This document concerns mitochondrial thioredoxin from Bilateria, possibly only one domain of it, and a 73-residue minibinder designed against it.

Target sequence: MTSRLLCNLGMRYFSQSPTVSTKISRHVLKRNIQTTWSARDIFTVQDEKDFQDKVVGSKRPVVVEFHATWCGPCKMLMPRMEKQMVNYNDKVDMAKVDIDELPDVAMEYNVGAVPSVLLIKDGKVLDKFVGLKDEDQIDTFLTNAAKQ

Starting binder sequence: DRKEEILEKMYNIILDHPKVMERFEKEVEKRGGASDEEEFEIMLDAIQKSIDSEQPISYKLMKKMYEEFKKAQ

The predicted pose of the binder on its target:
Amino acid sequence: MTSRLLCNLGMRYFSQSPTVSTKISRHVLKRNIQTTWSARDIFTVQDEKDFQDKVVGSKRPVVVEFHATWCGPCKMLMPRMEKQMVNYNDKVDMAKVDIDELPDVAMEYNVGAVPSVLLIKDGKVLDKFVGLKDEDQIDTFLTNAAKQ
Amino acid sequence: DRKEEILEKMYNIILDHPKVMERFEKEVEKRGGASDEEEFEIMLDAIQKSIDSEQPISYKLMKKMYEEFKKAQ
């Protein structure tokens, strides 16, 4: 958003409106942010529409981790997944889904045990694992995801 | 058939849980077979009694699936 808006504001600079220059500076500073950097590679799914938009509708492969707050192994898996994603975030996104907040998504994808991790591209499940995995197993899974 | 689809989803979930499958299979064999509704009830009971600390199944979610199974045509 910020970079796209800056391009548009640059085009308005060519149209040479002095008041646009003042608004651009203030608008850019107040926007600060989004730093939607977190949305570019790892994000928490908010609702079913968000899942459809960001996971099913994604042009990139998405690794989806299904978890729950009561799940001890999930608490160990999630930081491992996030750490390994640093090596793949230029090609793969990661979505986090709480099965208690989004039970219908979990049921649609046959997820009843946690943690469950699915590789989804073009709306299709291409790979899956269930349970806690070590860093080598996660790296193998993400290497496959990055090739999709 | 929505009922069959939901039952298959439950089977797919418990396939990776040997203790649940063993308990389920023993109970079905003990009864000499089971209807689809009975199988679902036996699976729920097996899930509740079989604790897996490494990849726990959400009993709450499975019970929600059972309620949807009962409502389906």

Every structure and every effect on binding described here is a structural model's prediction: likely, but not verified by experiment.

## Variant 1: positions 55, 57 and 68

The first variant carried p.Gln55Trp and p.Ile57Val, both in a binder loop, and p.Glu68Asp in the binder's helix 4. Together they were predicted to impair binding, so the starting design remained the best design so far. Trp55 kept the contact of Gln55 with the target's Val130 and added Gly131, while Val57 touched Gly112 as well as Ala113. Asp68, however, nearly lost the target's Met107, probably because its side chain is shorter than that of Glu. Elsewhere, the binder's Lys9 lost its hydrogen bond to the backbone of the target's Glu108.

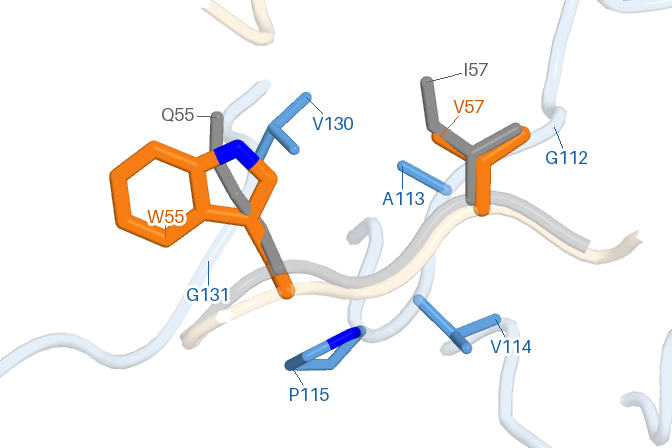
Close-up of p.Gln55Trp and p.Ile57Val, with the old side chains in gray, the new ones in orange and the target's residues, including Gly112, Ala113, Val130 and Gly131, in blue. Dashes in these pictures mark polar contacts in a single prediction; only those that persist from model to model count as bonds in the text.

## Variant 2: positions 9, 26 and 55

This variant combined p.Lys9Arg in helix 1, p.Lys26Arg in helix 2 and p.Gln55Tyr in the loop. It was predicted to improve binding, and all three substitutions were carried forward in the new best design so far. Arg9 kept the hydrogen bonds of Lys9 to the target's Asn110 and to the backbone of Met107 and Glu108, and also packed against Met107, perhaps because Arg has the larger side chain. Tyr55 rested on Val130 and Gly131, where Gln55 had reached only Val130. Position 26 had no steady target contact before or after. The binder's Ser58 also gained a hydrogen bond to the target's Asp100, and Leu61 reached Ile99.

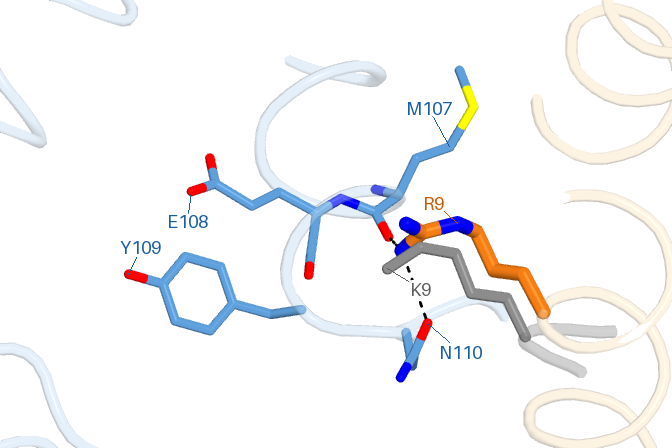
Close-up of p.Lys9Arg with the target's Met107, Glu108, Tyr109 and Asn110.

## Variant 3: positions 9 and 51

Here p.Arg9Thr in helix 1 was paired with p.Ile51Tyr in the loop. The pair was predicted to weaken binding severely, and the best design so far was kept. Arg9 had been holding the target's Met107, Glu108 and Asn110, while Ile51 only grazed Trp70. The model could not place this variant reliably, so its new contacts cannot be read. Thr is short and uncharged, and probably could not replace what Arg9 did, but the share owed to Tyr51 is unknown.

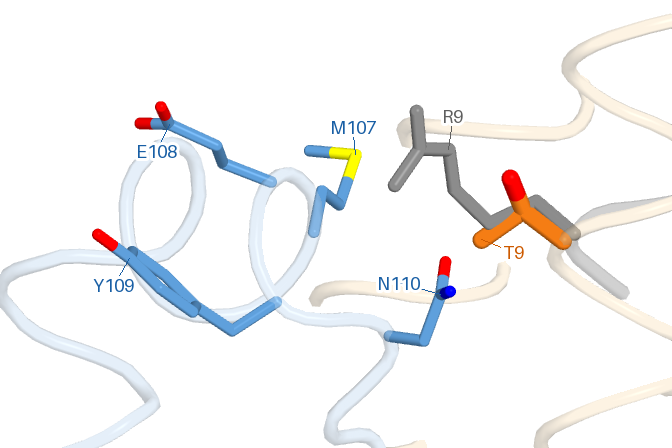
Close-up of p.Arg9Thr, with the variant laid onto the earlier design's pose, beside the target's Met107, Glu108 and Asn110.

## Variant 4: positions 55 and 60

The substitutions were p.Tyr55Trp in the loop and p.Lys60Glu in helix 4. They were predicted to destabilize the complex badly, and neither was kept. Tyr55 had packed against the target's Val130 and Gly131, and Lys60 against Asp100. Glu60 would have put a negative charge near the negative Asp100, a likely source of repulsion. With no trustworthy placement for the variant, the effect of Trp55 cannot be separated from it.

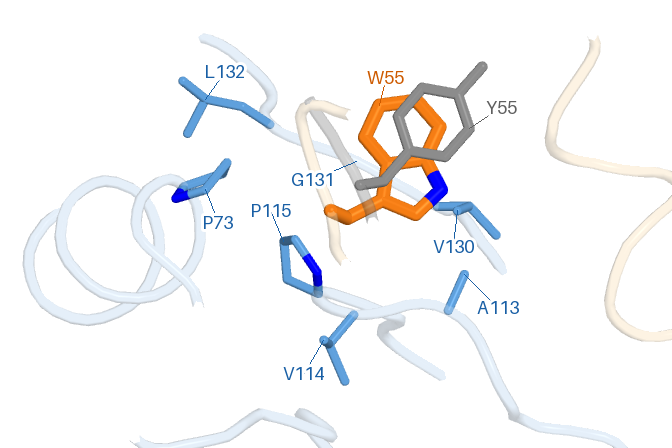
Close-up of p.Tyr55Trp, with the variant laid onto the earlier design's pose, near the target's Ala113, Val130 and Gly131.

## Variant 5: positions 13 and 61

This variant joined p.Ile13Thr in helix 1 to p.Leu61Met in helix 4. Binding was predicted to be severely impaired, and the best design so far stood. Ile13 had covered the target's Asn110, Val111 and Gly112, and Leu61 had packed on Ile99, Pro103 and Met107. Thr is smaller and more polar than Ile, so it probably suited that nonpolar contact less well. The predicted interface was too uncertain to show how Met61 sat.

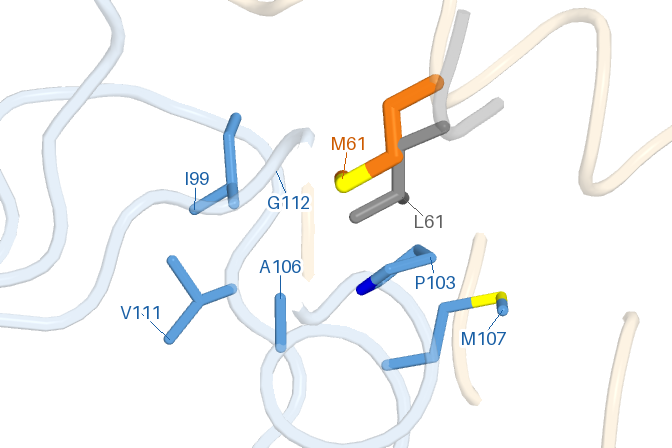
Close-up of p.Leu61Met with the target's Ile99, Pro103, Ala106 and Met107.

## Variant 6: positions 53, 56 and 58

Three loop substitutions came together: p.Ser53Glu, p.Pro56His and p.Ser58Asp. The set was predicted to weaken binding drastically and was dropped. Ser53 had made only marginal contact with the target's Pro73. Pro56 had packed on Trp70 and shared a backbone-to-backbone hydrogen bond with Val114. Ser58 had touched Trp70 and Ile99, hydrogen-bonded to Asp100, and paired backbone to backbone with Gly112. Asp58 would probably have been repelled by the like-charged Asp100, though no dependable pose was available to confirm it.

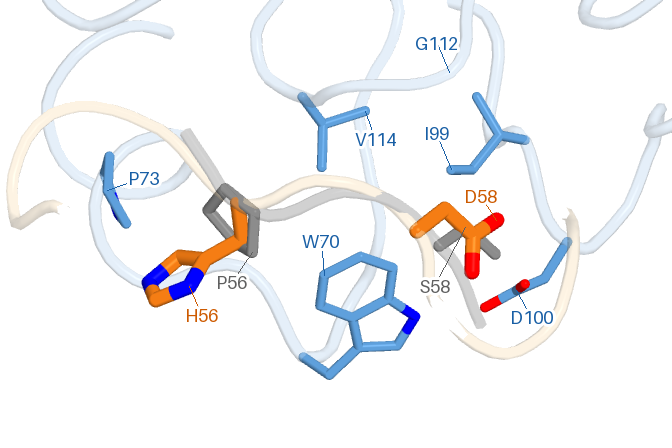
Close-up of p.Ser58Asp and p.Pro56His with the target's Trp70, Asp100, Gly112 and Val114.

## Variant 7: positions 56, 61 and 68

This variant carried p.Pro56Tyr in the loop, with p.Leu61Ile and p.Glu68Lys in helix 4. It was predicted to destabilize the complex severely, leaving the best design so far unchanged. Pro56 and Leu61 had both been in close contact with the target, at Trp70 and at Ile99, Pro103 and Met107 respectively. Glu68 had sat near the like-charged Asp104, so Lys68 looked reasonable on charge alone. The contacts do not show which substitution did the harm, because the model did not settle on a placement.

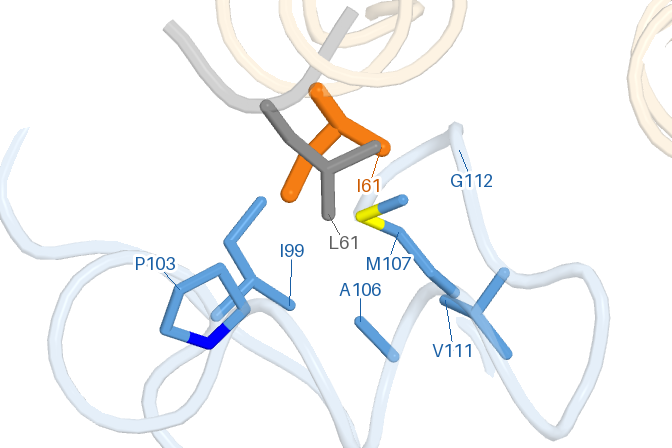
Close-up of p.Leu61Ile with the target's Ile99, Pro103, Ala106 and Met107.

## Variant 8: positions 34, 51 and 56

The substitutions were p.Ala34Leu, p.Ile51Pro and p.Pro56His, all in loops. Together they were predicted to impair binding severely, and none was retained. Ala34 had no steady target contact, and Ile51 met Trp70 only lightly. Pro56 mattered more, packing on Trp70 and bonding through its backbone to Val114. Polar His56 may have suited that site less well than nonpolar Pro, but the uncertain pose leaves the cause open.

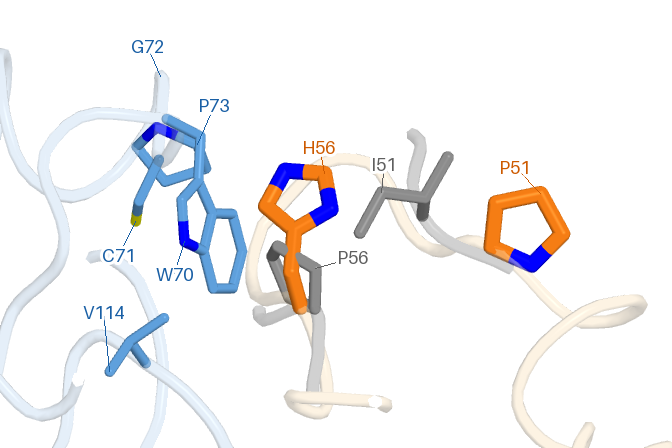
Close-up of p.Pro56His and p.Ile51Pro with the target's Trp70, Pro73 and Val114.

## Variant 9: positions 12, 56 and 64

Here p.Asn12Leu in helix 1 was combined with p.Pro56Ile in the loop and p.Lys64Ile in helix 4. The variant was predicted to weaken binding greatly, so the best design so far remained. Asn12 had brushed the target's Asn110, and Pro56 had made its usual contacts with Trp70 and Val114. Lys64 had packed on Pro103 and Met107 and formed a salt bridge with Asp104. Uncharged Ile64 could not make that salt bridge, a probable part of the loss, although no firm pose was predicted.

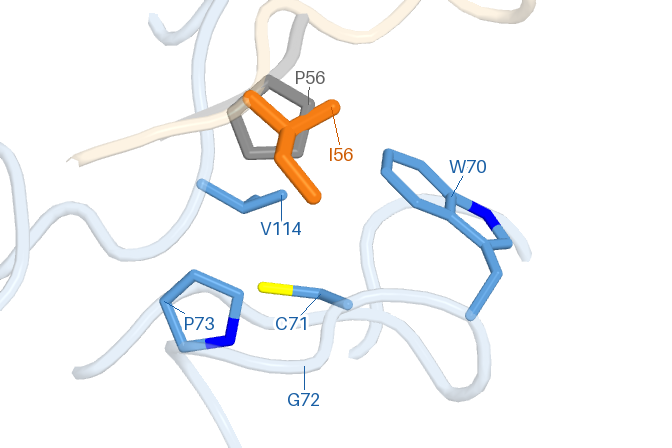
Close-up of p.Pro56Ile with the target's Trp70, Pro73 and Val114.

## Variant 10: positions 64 and 66

This variant paired p.Lys64Tyr with p.Tyr66Leu, both in helix 4. It was predicted to strengthen binding and became the best design so far, carrying both substitutions forward. Tyr64 gave up the salt bridge and the contact with the target's Met107, but packed on Pro103 and Asp104 and hydrogen-bonded to Asp104. Tyr probably suited this spot by offering both an aromatic ring and a polar group. Position 66 had no steady target contact in either design. Arg9 also gained a salt bridge with Glu108, although the binder's Glu5 now lay near that same negative residue.

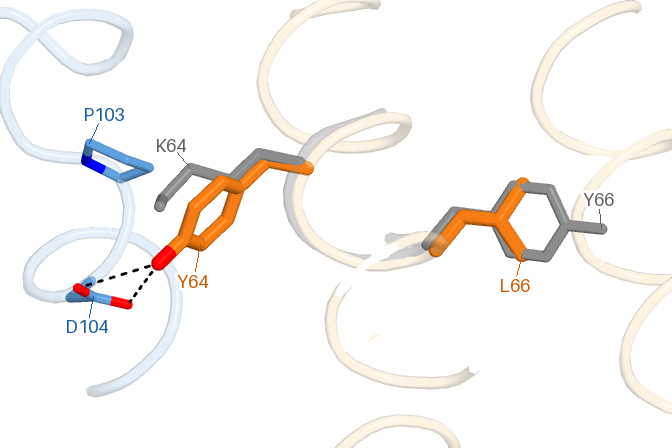
Close-up of p.Lys64Tyr and p.Tyr66Leu, with the old binder laid onto the new pose, beside the target's Pro103 and Asp104.

## Variant 11: positions 2, 8 and 60

The three substitutions were p.Arg2Asp and p.Glu8Lys in helix 1, and p.Lys60Arg in helix 4. Binding was predicted to be severely impaired, and the best design so far was kept. Arg60 still packed on the target's Asp100, as Lys60 had. Arg2 had only skimmed Met107, and Asp2 had no steady contact; position 8 had none before or after. The clearest loss was the salt bridge between the binder's Arg9 and the target's Glu108, but these changes seem too small to explain so large an effect.

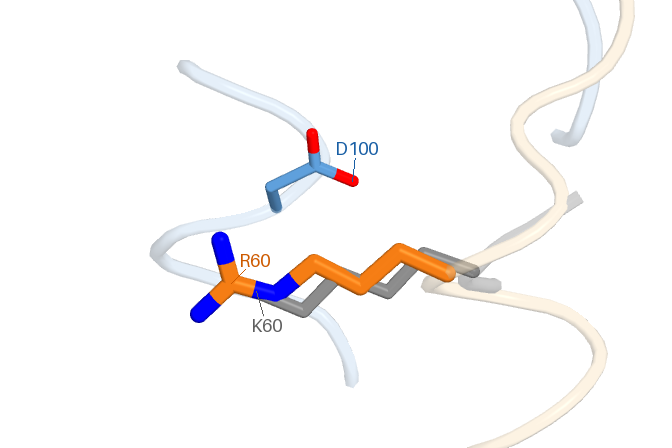
Close-up of p.Lys60Arg with the target's Asp100.

## Variant 12: positions 2, 13 and 61

This variant combined p.Arg2Leu and p.Ile13Glu in helix 1 with p.Leu61Met in helix 4. It was predicted to destabilize the complex severely, and was not adopted. Ile13 had packed on the target's Asn110, Val111 and Gly112, and Leu61 on Ile99, Pro103 and Ala106. Glu13 would have put a charge where a nonpolar side chain had been, which probably hurt. The model gave no reliable pose from which to judge Leu2 or Met61.

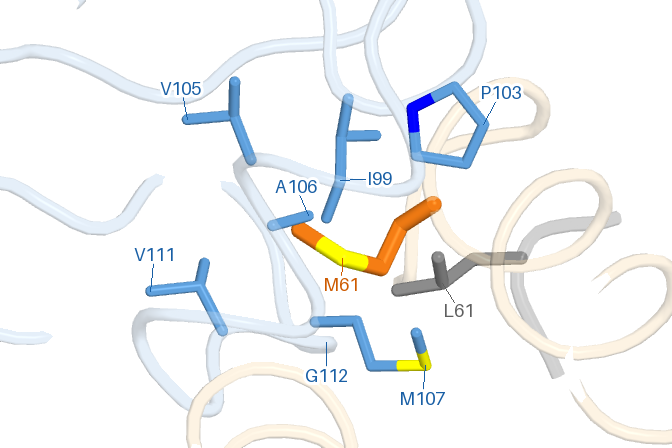
Close-up of p.Leu61Met, with the variant laid onto the earlier design's pose, near the target's Ile99, Pro103, Ala106 and Met107.

## Variant 13: positions 7 and 55

Here p.Leu7Ala in helix 1 was joined by p.Tyr55Val in the loop. The pair was predicted to weaken binding severely, and the best design so far stayed in place. Val55 touched the same target residues as Tyr55: Ala113, Val130 and Gly131. Leu7 had no steady target contact, and Ala7 merely brushed the target's Leu5. The contacts therefore do not explain the result.

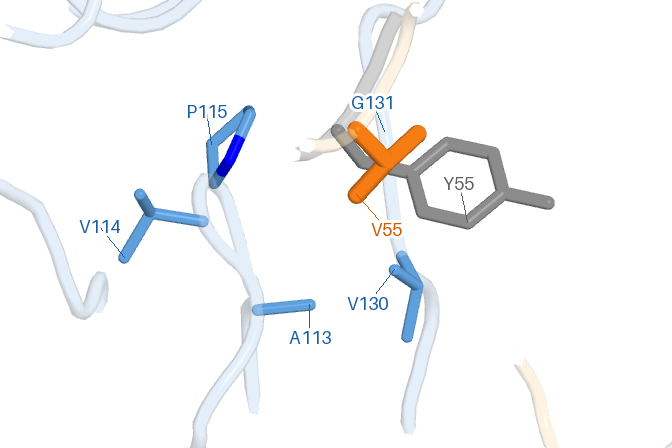
Close-up of p.Tyr55Val with the target's Ala113, Val130 and Gly131.

## Variant 14: positions 2, 39 and 57

The substitutions were p.Arg2Val in helix 1, p.Glu39Asp in helix 3 and p.Ile57Glu in the loop. They were predicted to impair binding drastically, and all were discarded. Arg2 had little contact with the target's Met107, and Glu39 had none that was steady. Ile57 had packed on Gly112 and Ala113. Charged Glu57 was probably a poor replacement for a nonpolar side chain there, although the variant's own pose was unresolved.

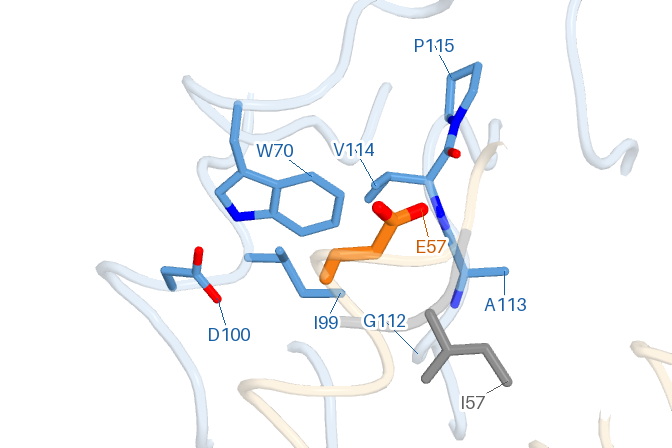
Close-up of p.Ile57Glu, with the variant laid onto the earlier design's pose, near the target's Gly112 and Ala113.

## Variant 15: positions 32 and 64

This variant carried p.Gly32Val in a loop and p.Tyr64Ile in helix 4. It was predicted to weaken binding, and the best design so far was retained. Ile64 still packed on the target's Pro103 but lost Asp104, and its nonpolar side chain could not replace the hydrogen bond of Tyr64. Position 32 had no steady contact in either design. The binder also shifted: Ile51 gained Trp70 and Ser58 gained Ile99, while Arg9 no longer packed on Met107 and Glu108.

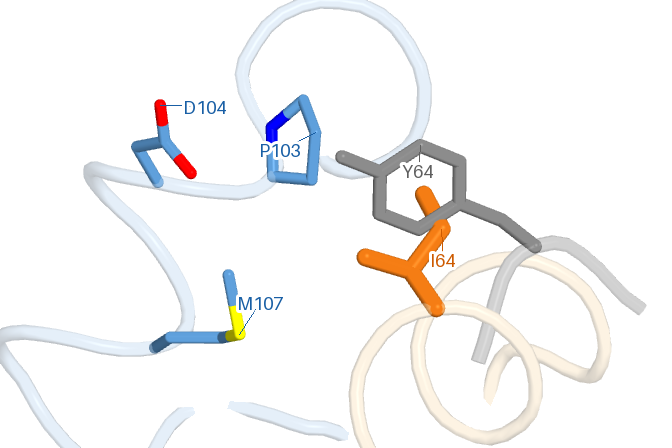
Close-up of p.Tyr64Ile with the target's Pro103, Asp104 and Met107.

## Variant 16: positions 16 and 68

The substitutions were p.Asp16Glu in helix 1 and p.Glu68Lys in helix 4. Together they were predicted to stabilize the complex, and both were carried into the new best design so far. Asp16 had barely met the target's Lys128, whereas Glu16 formed a salt bridge with it. Lys68 formed another with Asp104 and packed on Met107, where Glu68 had made no steady contact. Both substitutions probably helped by pairing opposite charges. The binder's Ile6 also gained Met107 and Ile51 gained Trp70, while Asn12 lost its packing on Asn110.

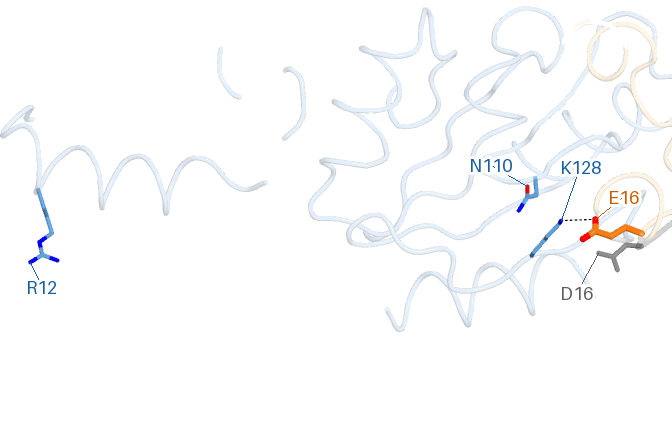
Close-up of p.Asp16Glu with the target's Arg12, Asn110 and Lys128.

## The final design

This last variant was the best design overall, with predicted binding far stronger than that of the starting design. It combined Arg9, Glu16, Arg26, Tyr55, Tyr64, Leu66 and Lys68.

Final binder sequence: DRKEEILERMYNIILEHPKVMERFEREVEKRGGASDEEEFEIMLDAIQKSIDSEYPISYKLMKYMLEKFKKAQ

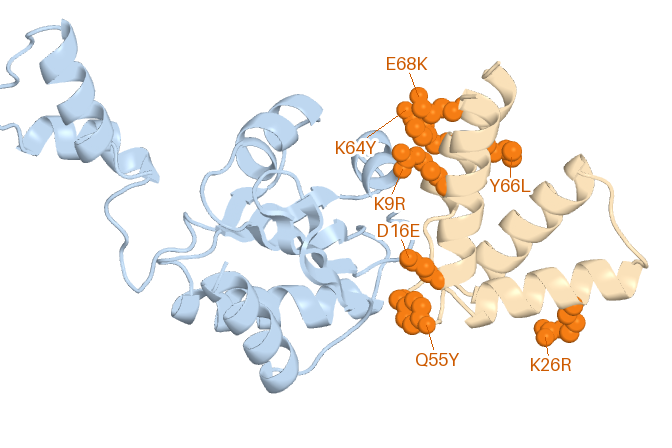
The whole final complex, with the target in pale blue, the binder in pale orange and the side chains that differ from the start as orange spheres.

## What this target wants from a binder

The predictions favor a binder that matches charge at the edges and stays nonpolar in between. Position 9 wants a long, positive side chain, with Arg preferred, to hold the target's Met107, Glu108 and Asn110. Position 16 favors Glu, which can reach Lys128, and position 68 favors Lys, facing Asp104. Lys68 also appeared in a variant that fared badly, but alongside changes at positions 56 and 61, so it seems to need the rest of the interface intact.

Position 64 favors Tyr, which combines ring packing on Pro103 with a hydrogen bond to Asp104; Ile fared poorly there twice, each time with other changes. Tyr is also the best choice seen at position 55, beside Val130 and Gly131, although the contacts do not show why Val failed.

Ile13, Pro56, Ile57 and Leu61 are best left alone. Every variant that changed one of them was predicted to bind worse, even with similar nonpolar residues, but always in combination with other substitutions. Ser58 and Lys60, close to Asp100, also look worth keeping. Above all, the predictions advise against adding negative charge near Asp100, or any charge where Ile13 and Ile57 pack.